The target is a HutD-family protein, named for its link to bacterial histidine utilization; the sequence shown may be only one domain of it.

Target sequence: MVTILHLTPSDYQISTWSGGQTTQLFLSPKEGSYQDRTFDFRLSTATVEVETSDFSDLTGFHRILMPLNDSIRLTHQHKEVVLNPFQSYFFDGGDPVSSQGTCQDFNLIYKPSYQGHMSAISPYESATSQSRYQFIYALCPLTLQWETGQSQTLQTHELLVIEQASPLQEMTITFSPLQSGEQPIAIWTVLK

The binder is a nanobody, a single antibody domain that usually grips its target with three loops, CDR1, CDR2 and CDR3.

Starting nanobody: QVQLQESGGGLVQPGGSLRLSCAASGSLSRFEFVGWYRQPPGKQREWVATIDAGGTLKYADSVKGRFAISRDNAKNTVYLQMNDLKPEDTAVYYCNAEMATKGSWGQGTQVTVSS

Predicted complex (target, then binder):
Amino acid sequence: MVTILHLTPSDYQISTWSGGQTTQLFLSPKEGSYQDRTFDFRLSTATVEVETSDFSDLTGFHRILMPLNDSIRLTHQHKEVVLNPFQSYFFDGGDPVSSQGTCQDFNLIYKPSYQGHMSAISPYESATSQSRYQFIYALCPLTLQWETGQSQTLQTHELLVIEQASPLQEMTITFSPLQSGEQPIAIWTVLK
Amino acid sequence: QVQLQESGGGLVQPGGSLRLSCAASGSLSRFEFVGWYRQPPGKQREWVATIDAGGTLKYADSVKGRFAISRDNAKNTVYLQMNDLKPEDTAVYYCNAEMATKGSWGQGTQVTVSS
Repeated sequence: MVTILHLTPSDYQISTWSGGQTTQLFLSPKEGSYQDRTFDFRLSTATVEVETSDFSDLTGFHRILMPLNDSIRLTHQHKEVVLNPFQSYFFDGGDPVSSQGTCQDFNLIYKPSYQGHMSAISPYESATSQSRYQFIYALCPLTLQWETGQSQTLQTHELLVIEQASPLQEMTITFSPLQSGEQPIAIWTVLK
Repeated sequence: QVQLQESGGGLVQPGGSLRLSCAASGSLSRFEFVGWYRQPPGKQREWVATIDAGGTLKYADSVKGRFAISRDNAKNTVYLQMNDLKPEDTAVYYCNAEMATKGSWGQGTQVTVSS
């Protein structure tokens, strides 16, 4: 069974403060909470105007971070890692990590019982996975085409959530922008 | 990066009360969440209470109705009033200020509930 949810910005939980904004795009289970860690996975995007900060201790979770519009420098276990826009970085949520630089970013936080992946999608690229969850966040208006011939349109900042129950089937989706322009056109996130 | 300093911990009998304070070196109003966590002996740190930028309060089920979080923005201080304390509330209590899953932690203050 495949379940598809189409979410728009009005569906997101938005938190605004004087130093930025966090948009929670999806939380599972729906009844959970970030603050008390009662979730299996959380997908979010944020704009942070503070130049230097430490990532919160999320022992018991894995994380994937992707800056979207500017480079950031991470200090992870005494090593520096530079992330350019649309480069994803995995780390254990319990590791001490600090960041330098301001940006908009994309975050996946998930229990280690899942295996996570996050990448940016170029125009006309195809993505293939055999996974329990896929998330497609549109960076511009675009059309998704399944190999079965089905299609779906997303507007900028809309999210498609694809869930399938066991047995998992391989799925291939081709991404087409509705107009020529900037790259990439989507962020594709997978939980196996 | 803001620095946080907790105070007000101590030894108290079951049923007693304590008020914890967390003084910040800068404005707390610039954070998405400010709150309290605790680490019981031999266990991982767990969430206790949070106040967000809009003033919404949230509590862990284990402390709801007994603990009250509050904030004084003019003093850059957040408080935790702890009433009807139980032995299971024994822990090091940490203040936390957080935005976009990034934040600062205090050094912690010990609370011991014992007869």

Residues are numbered straight along each chain, not by an antibody scheme. The target site combines strands, loops and a short helix. Trp17 and Thr22 lie on strands, with Ser18 in a loop beside them. Tyr34, Gln35 and Asp36 form the helix, and Ser53 and Asp54 lead from a strand into a loop containing Phe55 and Ser56. The surface therefore offers aromatic faces, polar groups and both charges. In the starting design, CDR1 lay near Trp17 and the helix, CDR2 touched Gln35 and Trp17, and CDR3 ran along Ser53 to Ser56.

All structures and binding effects described here were computed; none was measured in a laboratory. Each step altered the working design, meaning the best version so far.

## Step 1: E32S, T101I and G103Y

Three substitutions were made together. In CDR1, the binder's Glu32 hydrogen-bonded to target Ser15 and Thr22 and rested against Ser15 and Trp17. In CDR3, Thr101 touched Tyr34 and hydrogen-bonded to Ser56 and Arg63, while Gly103 paired backbone to backbone with Asp54.

The combination was predicted to diminish binding sharply, so the working design stayed unchanged. The model gave no reliable placement for the variant, so its new contacts are unknown. One likely factor is that serine and isoleucine offer less polar reach than glutamate and threonine, but the three effects cannot be separated.

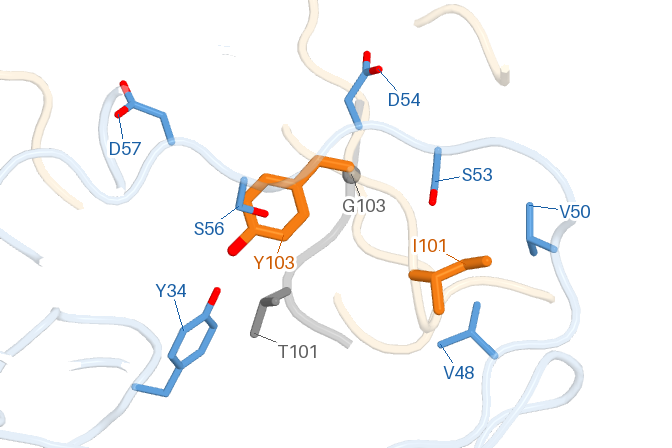
T101I and G103Y near target Tyr34, Ser53, Asp54 and Ser56, with old side chains gray, new ones orange and target residues blue, laid onto the earlier design's pose. In every panel, a dashed line is a polar contact in that particular model; the description keeps to bonds found in a majority of the models.

## Step 2: A100I

Ala100, in CDR3, made only light contact with the target's Trp17, Thr22, Ala46 and Val48. The substitution put a larger, branched greasy side chain there.

It was predicted to diminish binding by a large margin, and alanine was kept. No dependable pose emerged to show where Ile100 would sit. The extra bulk probably did not fit a spot that alanine filled lightly.

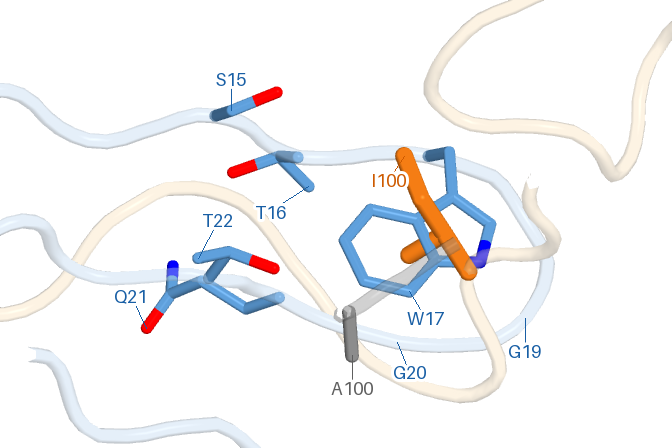
A100I beside target Trp17, Thr22 and neighboring residues, laid onto the earlier design's pose.

## Step 3: F33D

Phe33, in CDR1, lay against Gln35 on the target's helix. Aspartate replaced its broad aromatic ring with a small, negatively charged group.

Binding was predicted to fall steeply, and the working design kept Phe33. The contacts of Asp33 could not be read with confidence. The loss of aromatic surface is a plausible cause.

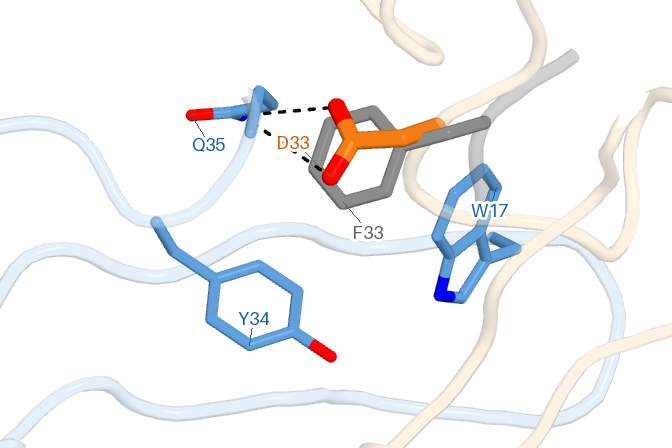
F33D with target Trp17, Tyr34 and Gln35.

## Step 4: E32H

This substitution changed Glu32 alone. The glutamate still held its hydrogen bonds to the target's Ser15 and Thr22 and its contact with Trp17. Histidine is also polar, but it has a ring and lacks glutamate's negative charge.

The change was predicted to diminish binding plainly, though less drastically than the preceding substitutions. Glu32 remained. With no trustworthy pose for His32, the best inference is that a ring of different shape and charge could not replace the glutamate's polar contacts.

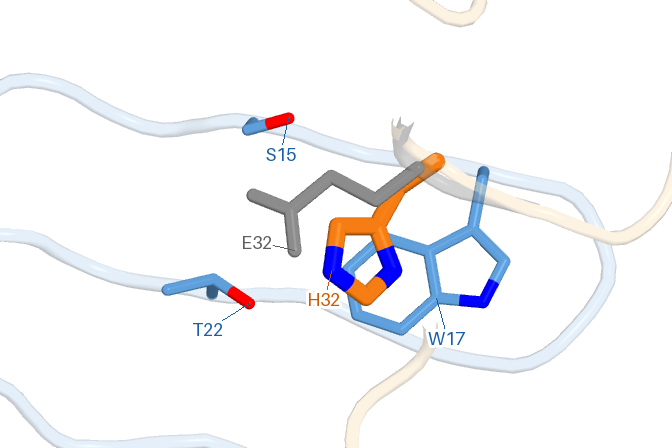
E32H near target Ser15, Trp17 and Thr22, laid onto the earlier design's pose.

## Step 5: A100M

Position 100 changed again, this time to methionine, which is long and flexible where isoleucine is branched. The alanine being replaced still had only its light contacts with Trp17, Thr22, Ala46 and Val48 of the target.

The modelled effect was another large loss of binding, so Ala100 stayed. The new side chain's position was again uncertain. Since both larger greasy residues failed here in the predictions, limited room is a reasonable explanation.

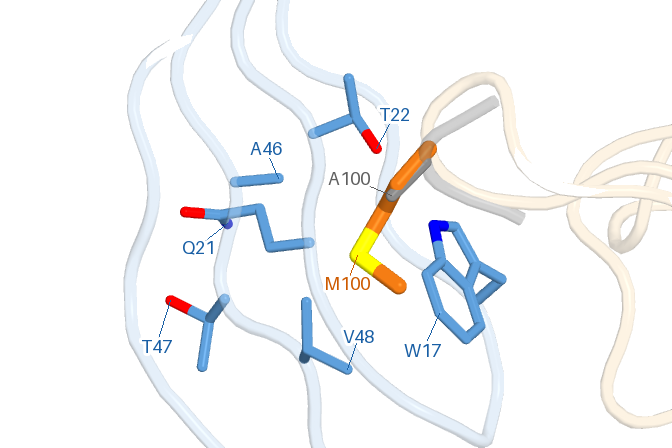
A100M with target Trp17, Thr22, Ala46 and Val48 among the residues drawn.

## Step 6: R30Y, E32M and T101W

Two CDR1 substitutions were joined by one in CDR3. Arg30 used its backbone, not its side chain, to hydrogen-bond to target Trp17. Glu32 served Ser15, Thr22 and Trp17, and Thr101 served Tyr34, Ser56 and Arg63.

Together they were predicted to diminish binding severely, and none was carried forward. No new contacts could be assigned. Methionine and tryptophan are poorer matches for the polar roles of Glu32 and Thr101, which may have contributed, but the share due to each substitution is unknown.

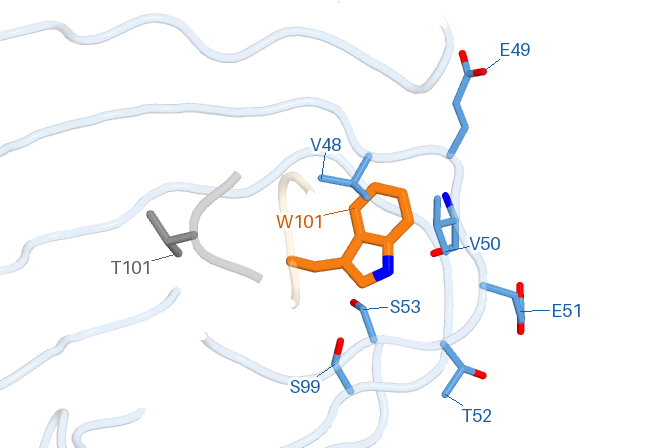
T101W with target Val48, Val50, Ser53 and nearby residues, laid onto the earlier design's pose.

## Step 7: F31L

Phe31, in CDR1, only grazed the target's Trp17. Leucine kept the greasy character but removed the aromatic ring.

Even so, binding was predicted to drop greatly, and Phe31 was retained. The model offered no secure pose for Leu31, and the slight original contact does not explain so large an effect.

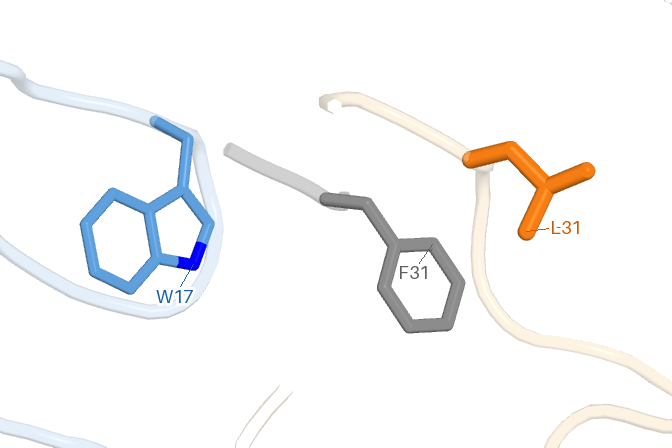
F31L beside target Trp17, laid onto the earlier design's pose.

## Step 8: R30F

Arg30 was substituted on its own. Its recorded link to the target was the backbone hydrogen bond to Trp17; phenylalanine exchanged its long, charged side chain for an aromatic one.

Predicted binding was essentially unchanged, so the working design kept Arg30. Phe30 preserved the backbone bond and added contact with target Ser18. That extra contact apparently brought no clear net gain.

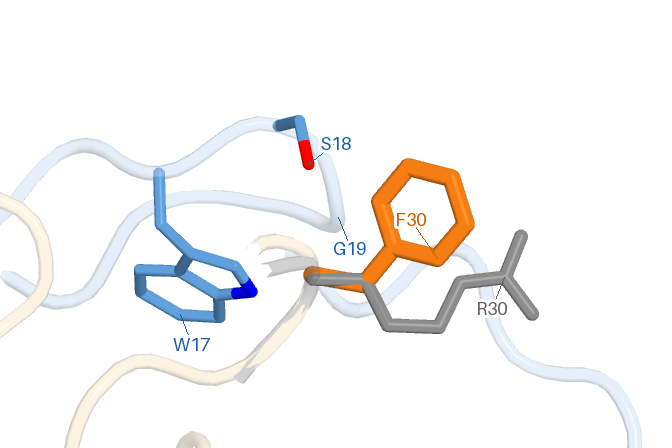
R30F with target Trp17, Ser18 and Gly19.

## Step 9: R30M

The same arginine was now replaced by methionine, which is uncharged, flexible and without a ring. The backbone hydrogen bond to the target's Trp17 was again the contact at stake.

This substitution was predicted to boost binding, and Met30 entered the working design. It kept the Trp17 bond and touched Ser18, just as phenylalanine had. The listed contacts therefore do not explain why methionine ranked higher; its flexibility may have helped.

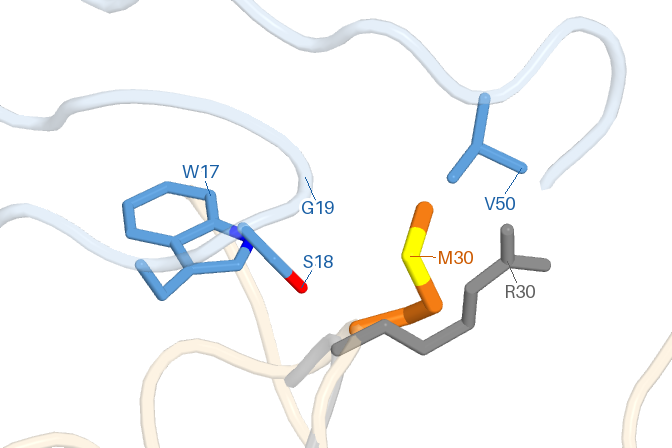
R30M near target Trp17, Ser18, Gly19 and Val50.

## Step 10: F31M, F33M and G103D

Phe31 still brushed Trp17, while Phe33 now lay against both Tyr34 and Gln35 on the target's helix. Gly103 kept its backbone pairing with Asp54. The substitutions put methionine at both CDR1 positions and aspartate in CDR3.

The set was predicted to diminish binding strongly and was dropped. Its pose was too uncertain to reveal replacement contacts. Placing a negative charge near the target's Asp54 may have been unfavorable, though the loss of two aromatic rings could equally have mattered.

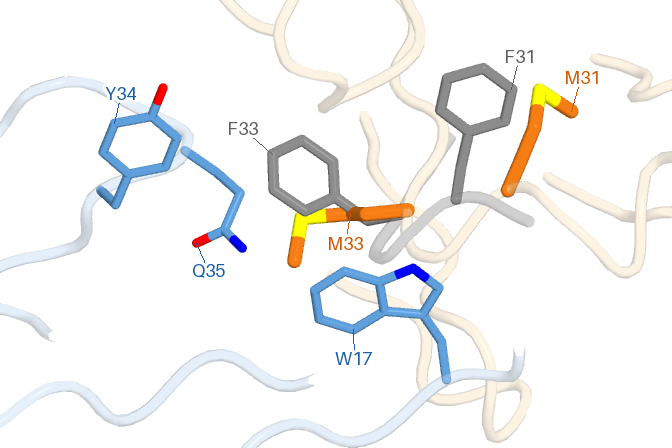
F31M and F33M with target Trp17, Tyr34 and Gln35, laid onto the earlier design's pose.

## Step 11: T50R

Thr50, in CDR2, touched target Gln35. Arginine is much longer and carries a positive charge.

The result was a plain predicted loss, and Thr50 was kept. Here the pose was readable: Arg50 still touched Gln35, but contacts elsewhere disappeared. Phe33 lost Tyr34, Tyr37 lost its hydrogen bond to the backbone of Gln35, and Glu98 lost its salt bridge with the target's Arg37. The larger side chain may have disturbed these neighbors.

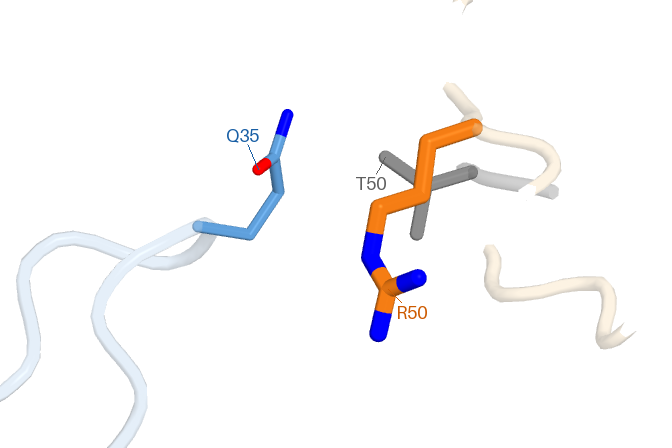
T50R beside target Gln35.

## Step 12: M30R, A53S and T101W

One substitution restored arginine at position 30, where methionine had held the backbone bond to Trp17 and touched Ser18. In CDR2, Ala53 rested against Trp17 and became serine. In CDR3, Thr101, which contacted Tyr34 and Ile109 and hydrogen-bonded to Ser56 and Arg63, became tryptophan.

The trio was predicted to diminish binding heavily, leaving the working design as it was. No firm pose was available. Tryptophan's bulk in place of a small polar residue is one possible cause, but the blame cannot be divided.

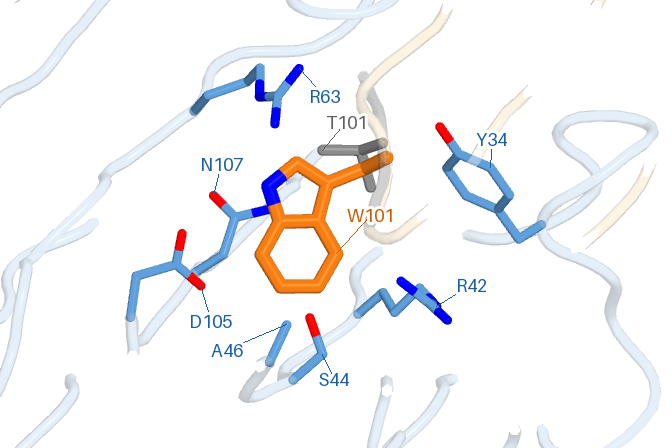
T101W with target Tyr34, Arg42, Arg63 and nearby residues.

## Step 13: K102L

Lys102, in CDR3, lay along Ser53, Asp54 and Phe55 of the target and hydrogen-bonded to Ser99. Leucine is shorter, uncharged and greasy.

The substitution was predicted to boost binding, and Leu102 was carried forward. It gave up the Ser99 bond but kept the other three neighbors and added Val48. Elsewhere, the binder's Gln1 gained contact with Asp54, and Glu98 gained contact with Ser56. A greasy side chain probably suits Val48 and Phe55 better than a charged one.

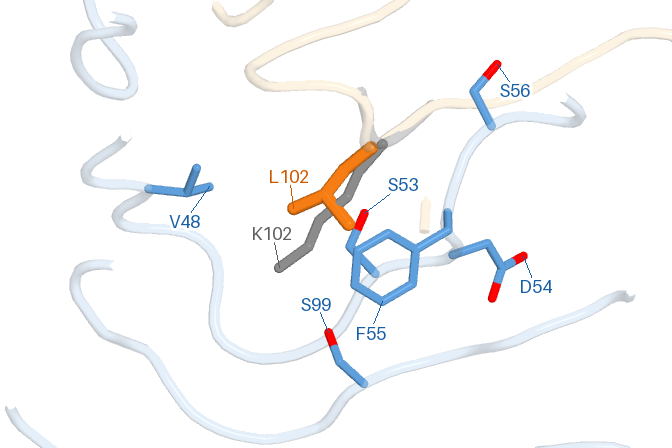
K102L with target Val48, Ser53, Asp54, Phe55 and Ser99 among the residues drawn.

## Step 14: E32Y, F33N and M99F

Glu32 still bonded to Ser15 and Thr22, and Phe33 still covered Tyr34 and Gln35. Met99, in CDR3, rested against the target's Trp17 and Val50. The substitutions moved an aromatic ring onto position 32, removed one from 33 and added one at 99.

As a group they were predicted to diminish binding markedly, and all three were set aside. Their contacts could not be resolved. Losing the charge at 32 and the ring at 33 may both have hurt; the effect of Phe99 alone is unknown.

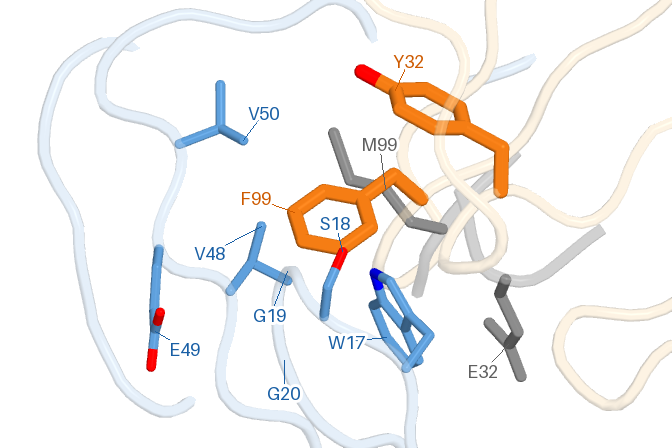
E32Y and M99F near target Trp17, Ser18, Val48 and Val50, laid onto the earlier design's pose.

## Step 15: S29D, N96I and M99R

Ser29, in CDR1, used its backbone to hydrogen-bond to target Ser18. Asn96, in CDR3, only skimmed Ser56, and Met99 covered Trp17 and Val50. Their replacements were negatively charged, greasy and positively charged, respectively.

The combination was predicted to boost binding by a large margin, and all three joined the working design. Asp29 held Ser18 through a backbone-to-backbone bond, and Ile96 lightly touched Arg37 and Ser56. Arg99 stayed against Trp17, lost Val50 and gained a hydrogen bond to Ser53. That added polar contact may have helped, but no step isolated the three effects.

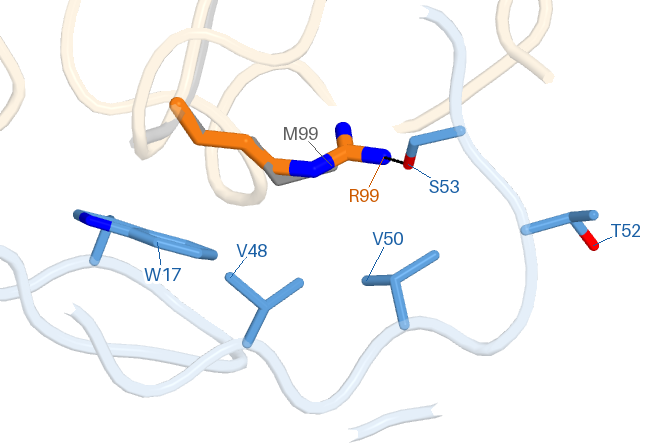
M99R with target Trp17, Val48, Val50, Thr52 and Ser53.

## The final design

The version from step 15 was the best overall, with predicted binding far stronger than the start. It carries S29D, R30M, N96I, M99R and K102L.

Final nanobody: QVQLQESGGGLVQPGGSLRLSCAASGSLDMFEFVGWYRQPPGKQREWVATIDAGGTLKYADSVKGRFAISRDNAKNTVYLQMNDLKPEDTAVYYCIAERATLGSWGQGTQVTVSS

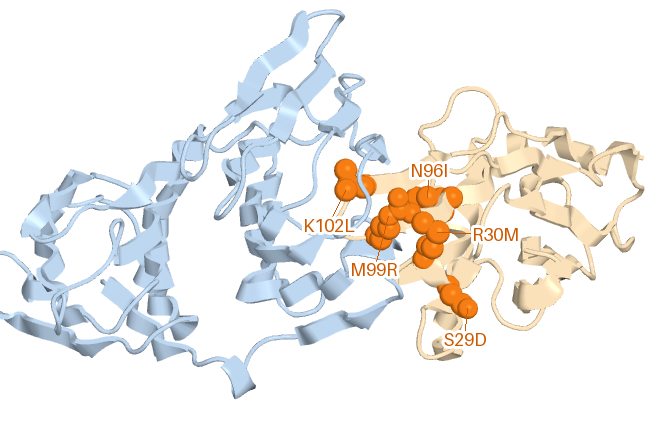
The whole final complex, with the target pale blue, the binder pale orange and the changed side chains as orange spheres.

## What this target wants from a binder

The predictions favor a CDR1 that keeps Glu32 for Ser15 and Thr22 and an aromatic Phe33 against Tyr34 and Gln35. Histidine at 32 and aspartate at 33 each did worse alone. Phe31 also seems worth keeping, though its contacts do not show why. At position 30, methionine was favored over arginine, with phenylalanine about level with arginine.

In CDR2, a small Thr50 was preferred to arginine. In CDR3, Ala100 should stay small, since isoleucine and methionine were both strongly disfavored. Leucine at 102 suits the patch around Val48 and Phe55. Arg99 can reach both Trp17 and Ser53, but its benefit came bundled with Asp29 and Ile96.

Thr101 and Gly103 are best left alone for now: every set that changed them lost predicted binding, although neither was tested by itself. Above all, the predictions advise against adding bulk at position 100, removing the aromatic ring at 33, or giving up the glutamate at 32.